Design review of a nanobody against a CBS domain-containing protein

The surface covered by this nanobody lay mostly on strands and loops of its target, a CBS domain-containing protein from unclassified Nitrospinota, and extended to a helix. It mixed aromatic and aliphatic side chains with polar and charged ones.

Target sequence: MMLRDIMEKDIVTVTPDMTVREAAKKMKEEKIGCILVTENGSLKGILTDRDITCMIVADGKDPNYTMVKEIMNCDVVYTSPETDILEAFKIMAGHKIRRLPLKFNGKLEGIVSISDLAPILKNEMDNFFHVEEVYHH

Starting nanobody: EVKLVESGGGLVQPGGSLRLSCAASGSISRFKVMGWYRQTPGKQRDLVADIWNSGTTTYGDSVKGRFTISRDNTKNTVYLQMNSLKPEDTAVYYCYGEINPLLEYWGQGTQVTVSS

Here is the predicted structure of the unmutated complex.
Amino acid sequence: MMLRDIMEKDIVTVTPDMTVREAAKKMKEEKIGCILVTENGSLKGILTDRDITCMIVADGKDPNYTMVKEIMNCDVVYTSPETDILEAFKIMAGHKIRRLPLKFNGKLEGIVSISDLAPILKNEMDNFFHVEEVYHH
Amino acid sequence: EVKLVESGGGLVQPGGSLRLSCAASGSISRFKVMGWYRQTPGKQRDLVADIWNSGTTTYGDSVKGRFTISRDNTKNTVYLQMNSLKPEDTAVYYCYGEINPLLEYWGQGTQVTVSS
């Protein structure tokens, strides 16, 4: 089973040239603590509410005059929609991330979360154990 | 700092095969993904194939089953095996590598022409 089959395609994003205030407002409206930064459909980085707290609020910067590109994290973890679910779990666990952006043909195509993958992996493991029990008899 | 150089392009008859090589001037283990795009005049570059550091491969719909991408980390080279070539495969093929969204590297391109 590939990530393409289960990915969420409706992805809330911001652009590098938006102000941090505009990005924070969008995160509040969408009730998300992590937002992807895209330009012309291409993934450019990631911004979290912790980034805003630490780099804007704690540092006393003005979110109306600071752009997303100034504080976003460009070392973002992403993979292909053709990635297998087990490999996706390994990537997410190894990097300690709960959401994994998917890139195809230079564009952000979708996103998956641990909560999306966990039930599917549980079902695969249940099927495996049932097969193994049959073979042991 | 990293330089990508393509080779192996040329003229081939329909149904023929070519193998493209992309040699990097540095370690390709740093790349999250490497691959090939192609472009015909007046059109945008389009993904042909890529290979991720996990080993996952991705192919454009029009080349699935005919093209195979591989990498050799010890030679710092990515290969594209192109079989059953068709006239519509005629394009400039660009090697591509990405460390992160702000560190993208492109080769200068190699021409592939499929013509009788």

Nothing was measured at the bench; all structures and outcomes were computed predictions. Residues are numbered sequentially along each chain, not by an antibody scheme.

In the starting model, the binder's CDR2 loop lay along target Y78, T79, S80, E82, T83 and E87 and reached F104. CDR3 covered target L43, K44, C74, V76, Y78 and K103, while CDR1 also touched Y78. The framework met the target from F104 to G106. Each variant made one swap in the binder and was compared with the best design so far.

1. With L to S at position 102, the binder was predicted to bind the target more readily. This CDR3 residue rested against target C74 before and after, so the contacts did not explain the gain. A small polar side chain may have suited a partly exposed spot better than leucine. The swap was carried forward.

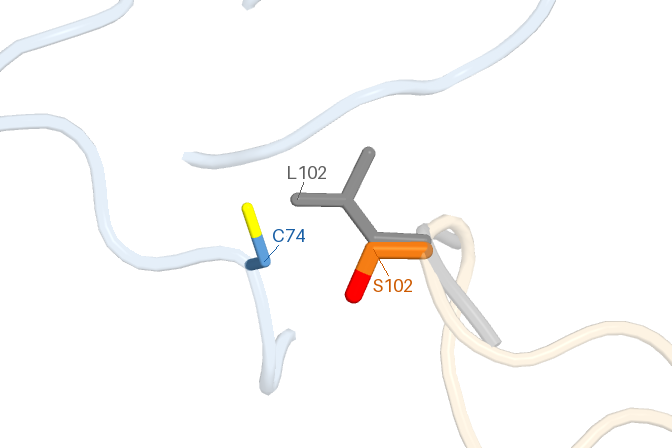
L to S at position 102 beside target C74, with the old side chain in gray, the new one in orange and the target in blue. Throughout, dashed lines are the polar contacts of just the one model drawn; a bond that most other predictions lack is treated as absent in the text.

2. T to P at position 57 was predicted to be unfavorable for binding. Both residues only grazed target E82, leaving no lost contact to blame. Proline restricts the backbone and lacks an amide hydrogen, which may have disturbed this part of CDR2. T57 stayed.

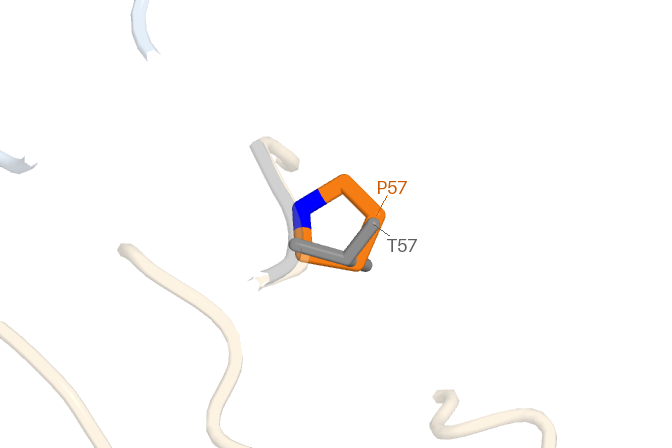
T to P at position 57, with no target residue near enough to draw.

3. For the variant with T to A at position 58, the predicted affinity improved greatly. Threonine had hydrogen-bonded to target S80 and leaned on E82 and F104, and alanine kept the packing without the bond. The smaller side chain perhaps fitted more easily, or avoided the cost of stripping water from a hydroxyl. A58 joined S102 in the best design so far.

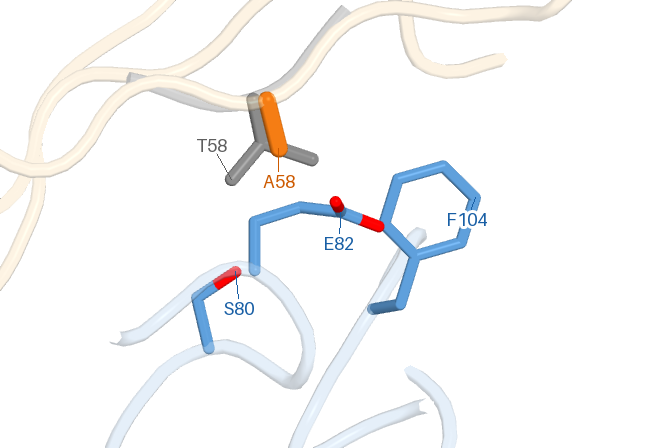
T to A at position 58, with target S80, E82 and F104.

4. If Y to M at position 59 were adopted, the target was expected to be held about as tightly. The aromatic ring and the flexible methionine each just brushed target F104, suggesting that this side chain added little to the interface. The swap was not kept.

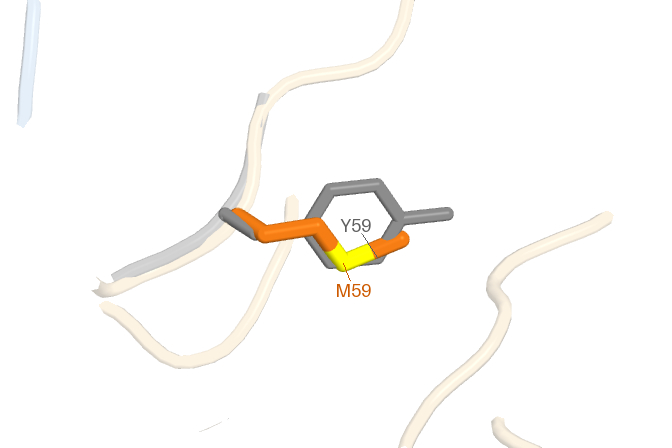
Y to M at position 59, with no target residue in drawing range.

5. Given E to R at position 98, the binder was predicted to bind far less readily. In CDR3, glutamate had formed a salt bridge with target K103 and had both packed against and hydrogen-bonded to Y78. The variant could not be placed reliably on the target, plausibly because arginine brought a positive charge toward the lysine. E98 was retained.

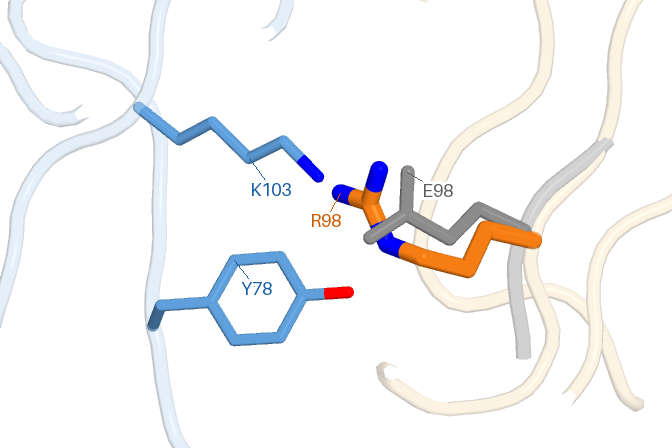
E to R at position 98, laid onto the earlier design's pose, with target Y78 and K103.

6. N to S at position 100 was computed to be unfavorable for binding. Asparagine had lain against target C74, whereas serine lost that contact and only skimmed Y78. The shorter side chain may have filled the space or supported CDR3 less well, and it was set aside.

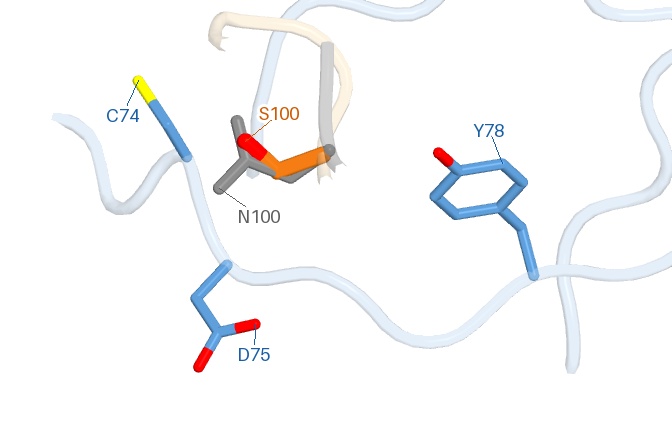
N to S at position 100, with target C74, D75 and Y78.

7. For P to S at position 101, the modelled affinity declined. Proline had nestled against target L43, K44, V76 and Y78. Serine hydrogen-bonded to the backbone of target C74 and, through its own backbone, to Y78, but packed only against Y78. The new bonds apparently did not repay the loss of nonpolar contact or loop stiffness, so P101 remained.

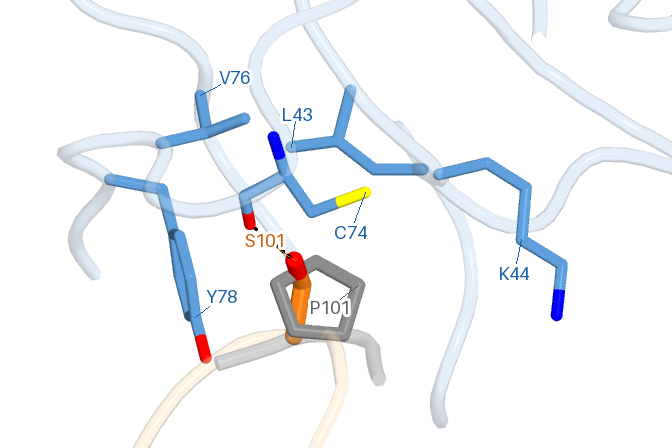
P to S at position 101, with target L43, K44, C74, V76 and Y78.

8. Were E to Q at position 98 adopted, the target was expected to be held far more weakly. No dependable bound arrangement emerged, and the swap was dropped. Glutamine has nearly the shape of glutamate and can still hydrogen-bond, so the result pointed to the charge pairing with target K103 as the important feature.

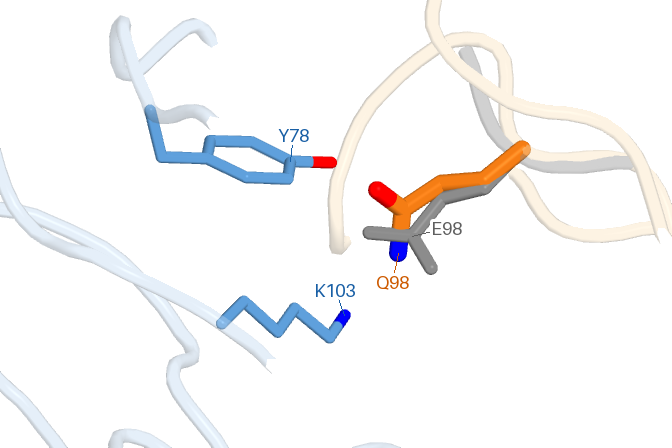
E to Q at position 98, overlaid on the earlier design's pose, with target Y78 and K103.

9. With Y to F at position 59, the binder was predicted to bind much as before. Removing the hydroxyl left the same glancing contact with target F104. Like the methionine variant, this suggested a tolerant position at the margin of the site. Y59 was left in place.

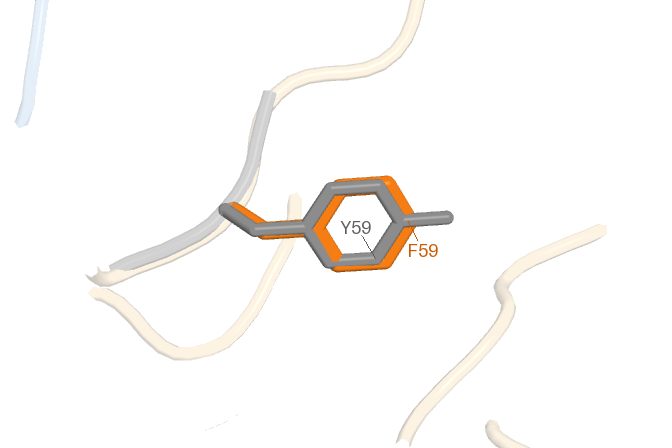
Y to F at position 59, with no target residue close enough to appear.

10. N to D at position 100 was about neutral for predicted binding. Aspartate made only faint contact with target C74 and Y78, where asparagine had packed against C74. Since this loosening had no clear cost, the setback with serine may have owed more to side-chain size or loop shape than to that contact. N100 stayed.

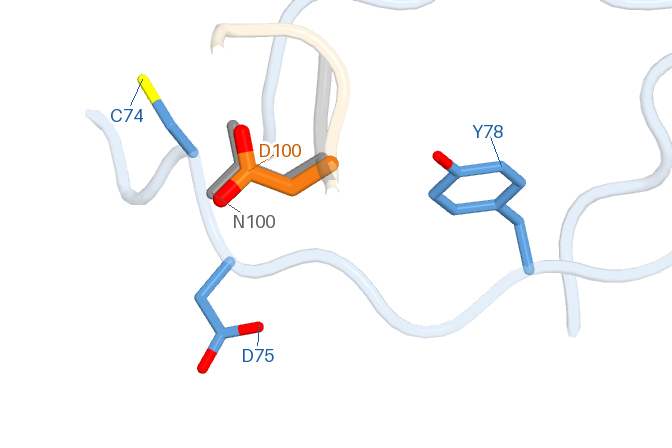
N to D at position 100, with target C74, D75 and Y78.

11. For E to T at position 98, the computed affinity fell sharply. The model gave no trustworthy placement for this variant, which was discarded. Threonine offers a hydroxyl but is short and uncharged, so it probably could not replace glutamate's links to target Y78 and K103.

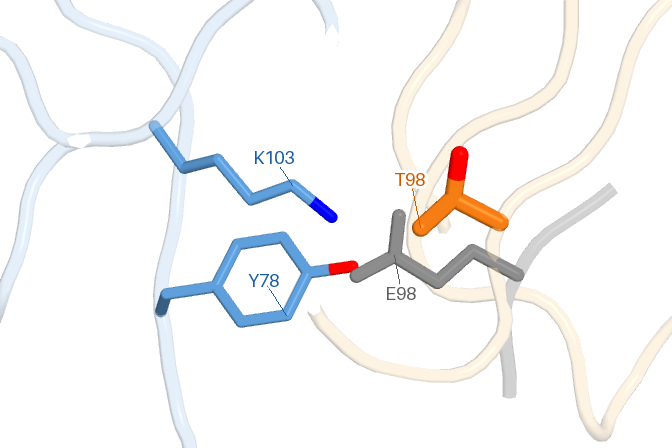
E to T at position 98, with target Y78 and K103.

12. If W to Y at position 52 were adopted, the target was expected to be held more weakly. Tyrosine covered target Y78, T79 and S80, as tryptophan had. Elsewhere, binder V33 gained contact with target Y78 and binder T56 with target T83, while binder P101 lost its packing against Y78. The smaller ring may have shifted the binder at the expense of CDR3, and W52 was kept.

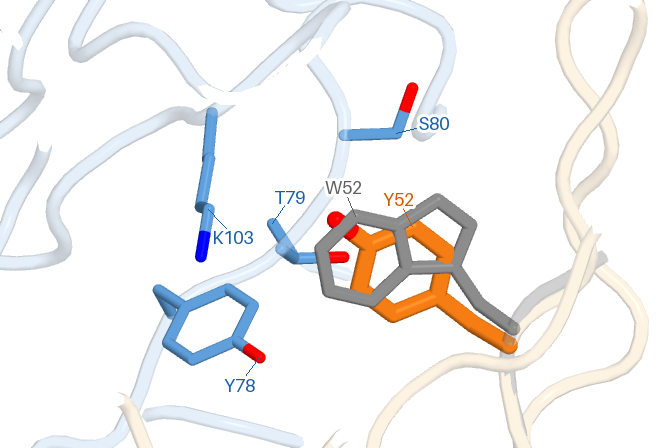
W to Y at position 52, with target Y78, T79, S80 and K103.

13. Carrying S to D at position 54, the binder was predicted to bind less readily. Serine had sat against E87 on the target's helix. Aspartate kept that contact but put a negative charge beside another, making repulsion the likely cause. The swap was not taken up.

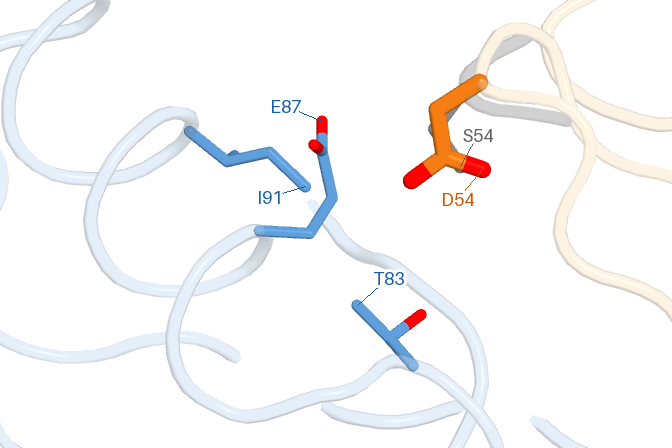
S to D at position 54, with target T83, E87 and I91.

14. E to V at position 98 was strongly unfavorable for predicted binding. Valine could supply neither the salt bridge to target K103 nor the side-chain hydrogen bond to Y78, and the binder's position became uncertain. Positive, polar and nonpolar replacements had all fared alike, consistent with a need for the carboxylate. E98 again stayed.

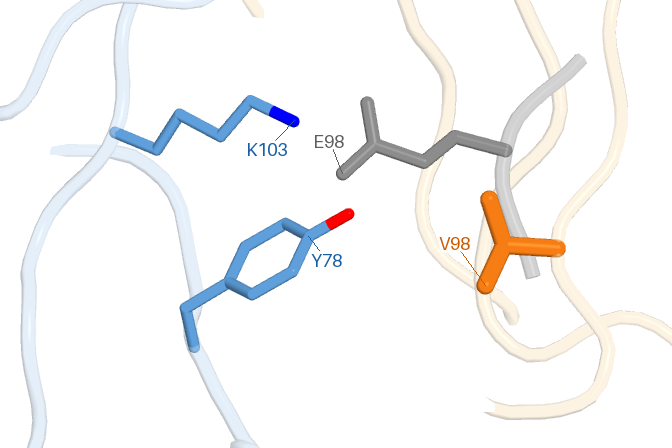
E to V at position 98, with target Y78 and K103.

15. For P to Y at position 101, the modelled affinity declined steeply. Tyrosine still met target L43, V76 and Y78 but lost K44, a modest change for so large a drop. As with serine, the loop may have missed proline's rigidity, and the bulky ring may also have fitted poorly. The swap was rejected.

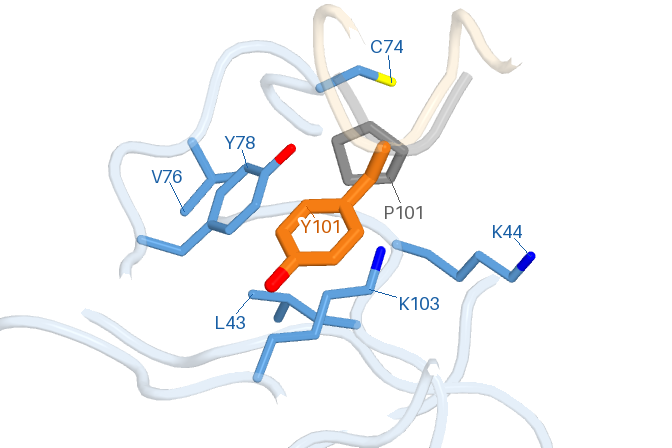
P to Y at position 101, with target L43, K44, C74, V76, Y78 and K103.

16. Were A to N at position 58 adopted, the target was expected to be held far more weakly. Alanine had fitted against target E82 and F104, whereas asparagine yielded no reliable model of the complex. Together with alanine's advantage over threonine, this suggested little tolerance for a larger, polar side chain. A58 was retained.

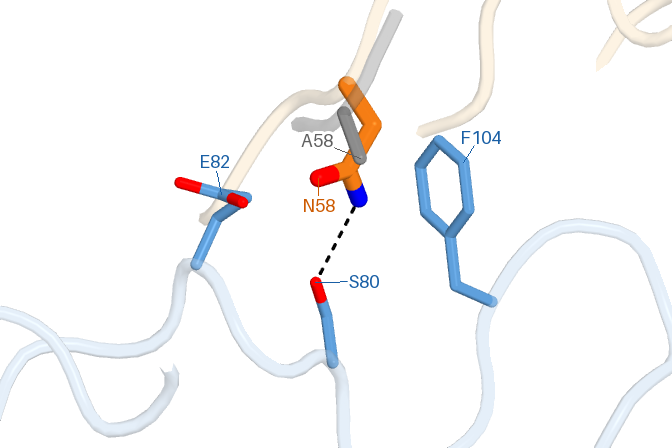
A to N at position 58, with target S80, E82 and F104.

17. With T to A at position 56, the binder was predicted to bind about as before. Alanine kept the contact with target E82 and added T83. Binder W52 also reached target K103 and binder S54 hydrogen-bonded to target T83, while binder A58 lost contact with target E82. These shifts may have offset one another, and T56 stayed.

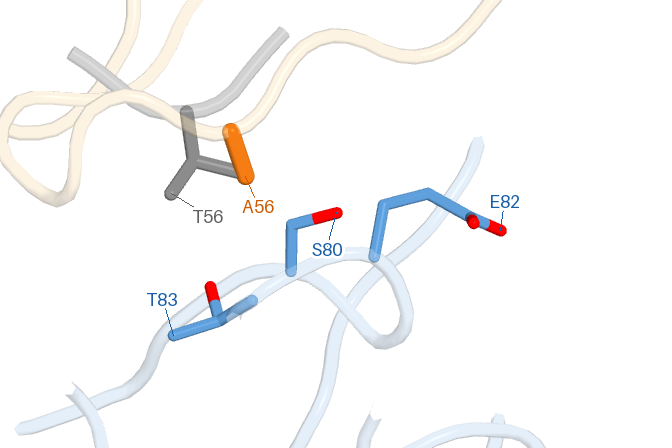
T to A at position 56, with target S80, E82 and T83.

18. S to V at position 54 was computed to be roughly neutral for binding. Valine touched target I91 as well as E87, and binder T56 gained packing and a hydrogen bond with target T83. The extra contacts brought no clear benefit, so S54 remained. Tolerance of valine supported the idea that aspartate's drawback had been charge rather than size.

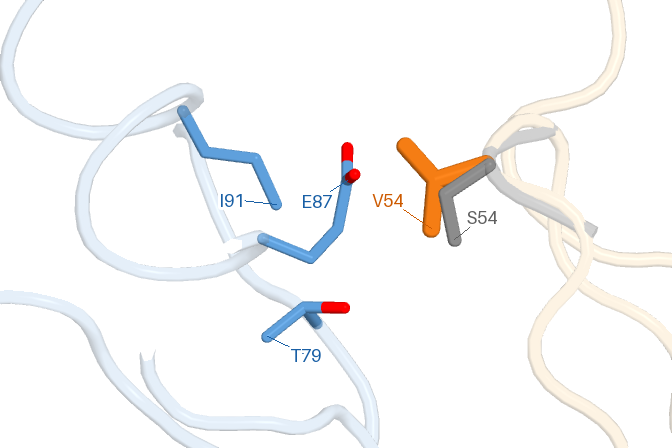
S to V at position 54, with target T79, E87 and I91.

The best design overall carried L to S at position 102 and T to A at position 58. It was predicted to bind far better than the starting nanobody, and its interface was modelled with confidence.

Final nanobody: EVKLVESGGGLVQPGGSLRLSCAASGSISRFKVMGWYRQTPGKQRDLVADIWNSGTTAYGDSVKGRFTISRDNTKNTVYLQMNSLKPEDTAVYYCYGEINPSLEYWGQGTQVTVSS

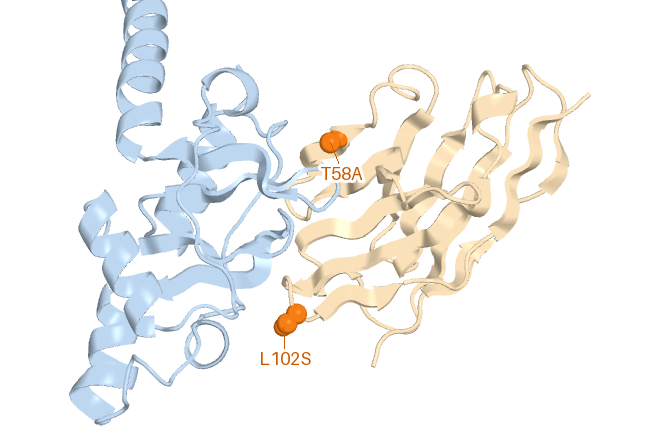
The whole final complex, with the target in pale blue, the binder in pale orange and the side chains that differ from the start as orange spheres.

The predictions favored a binder built around target Y78. Glutamate at binder position 98 bonded to that tyrosine and paired with target K103, and every replacement tried was very costly. Proline suited position 101, against target L43, K44, V76 and Y78, and tryptophan did better than tyrosine at 52. Binder K32 also lay against Y78, and framework residues Y37, D46 and L47 held the target from F104 to G106, though none of these was varied.

The predicted gains came from small side chains: alanine at binder position 58, facing target E82 and F104, and serine at 102, beside target C74. Position 100 accepted asparagine or aspartate, 54 serine or valine, 56 threonine or alanine, and 59 tyrosine, phenylalanine or methionine. The predictions argued against losing the carboxylate at 98 or the proline at 101, and against larger polar residues at 58, serine at 100, proline at 57 and a negative charge at 54 next to target E87.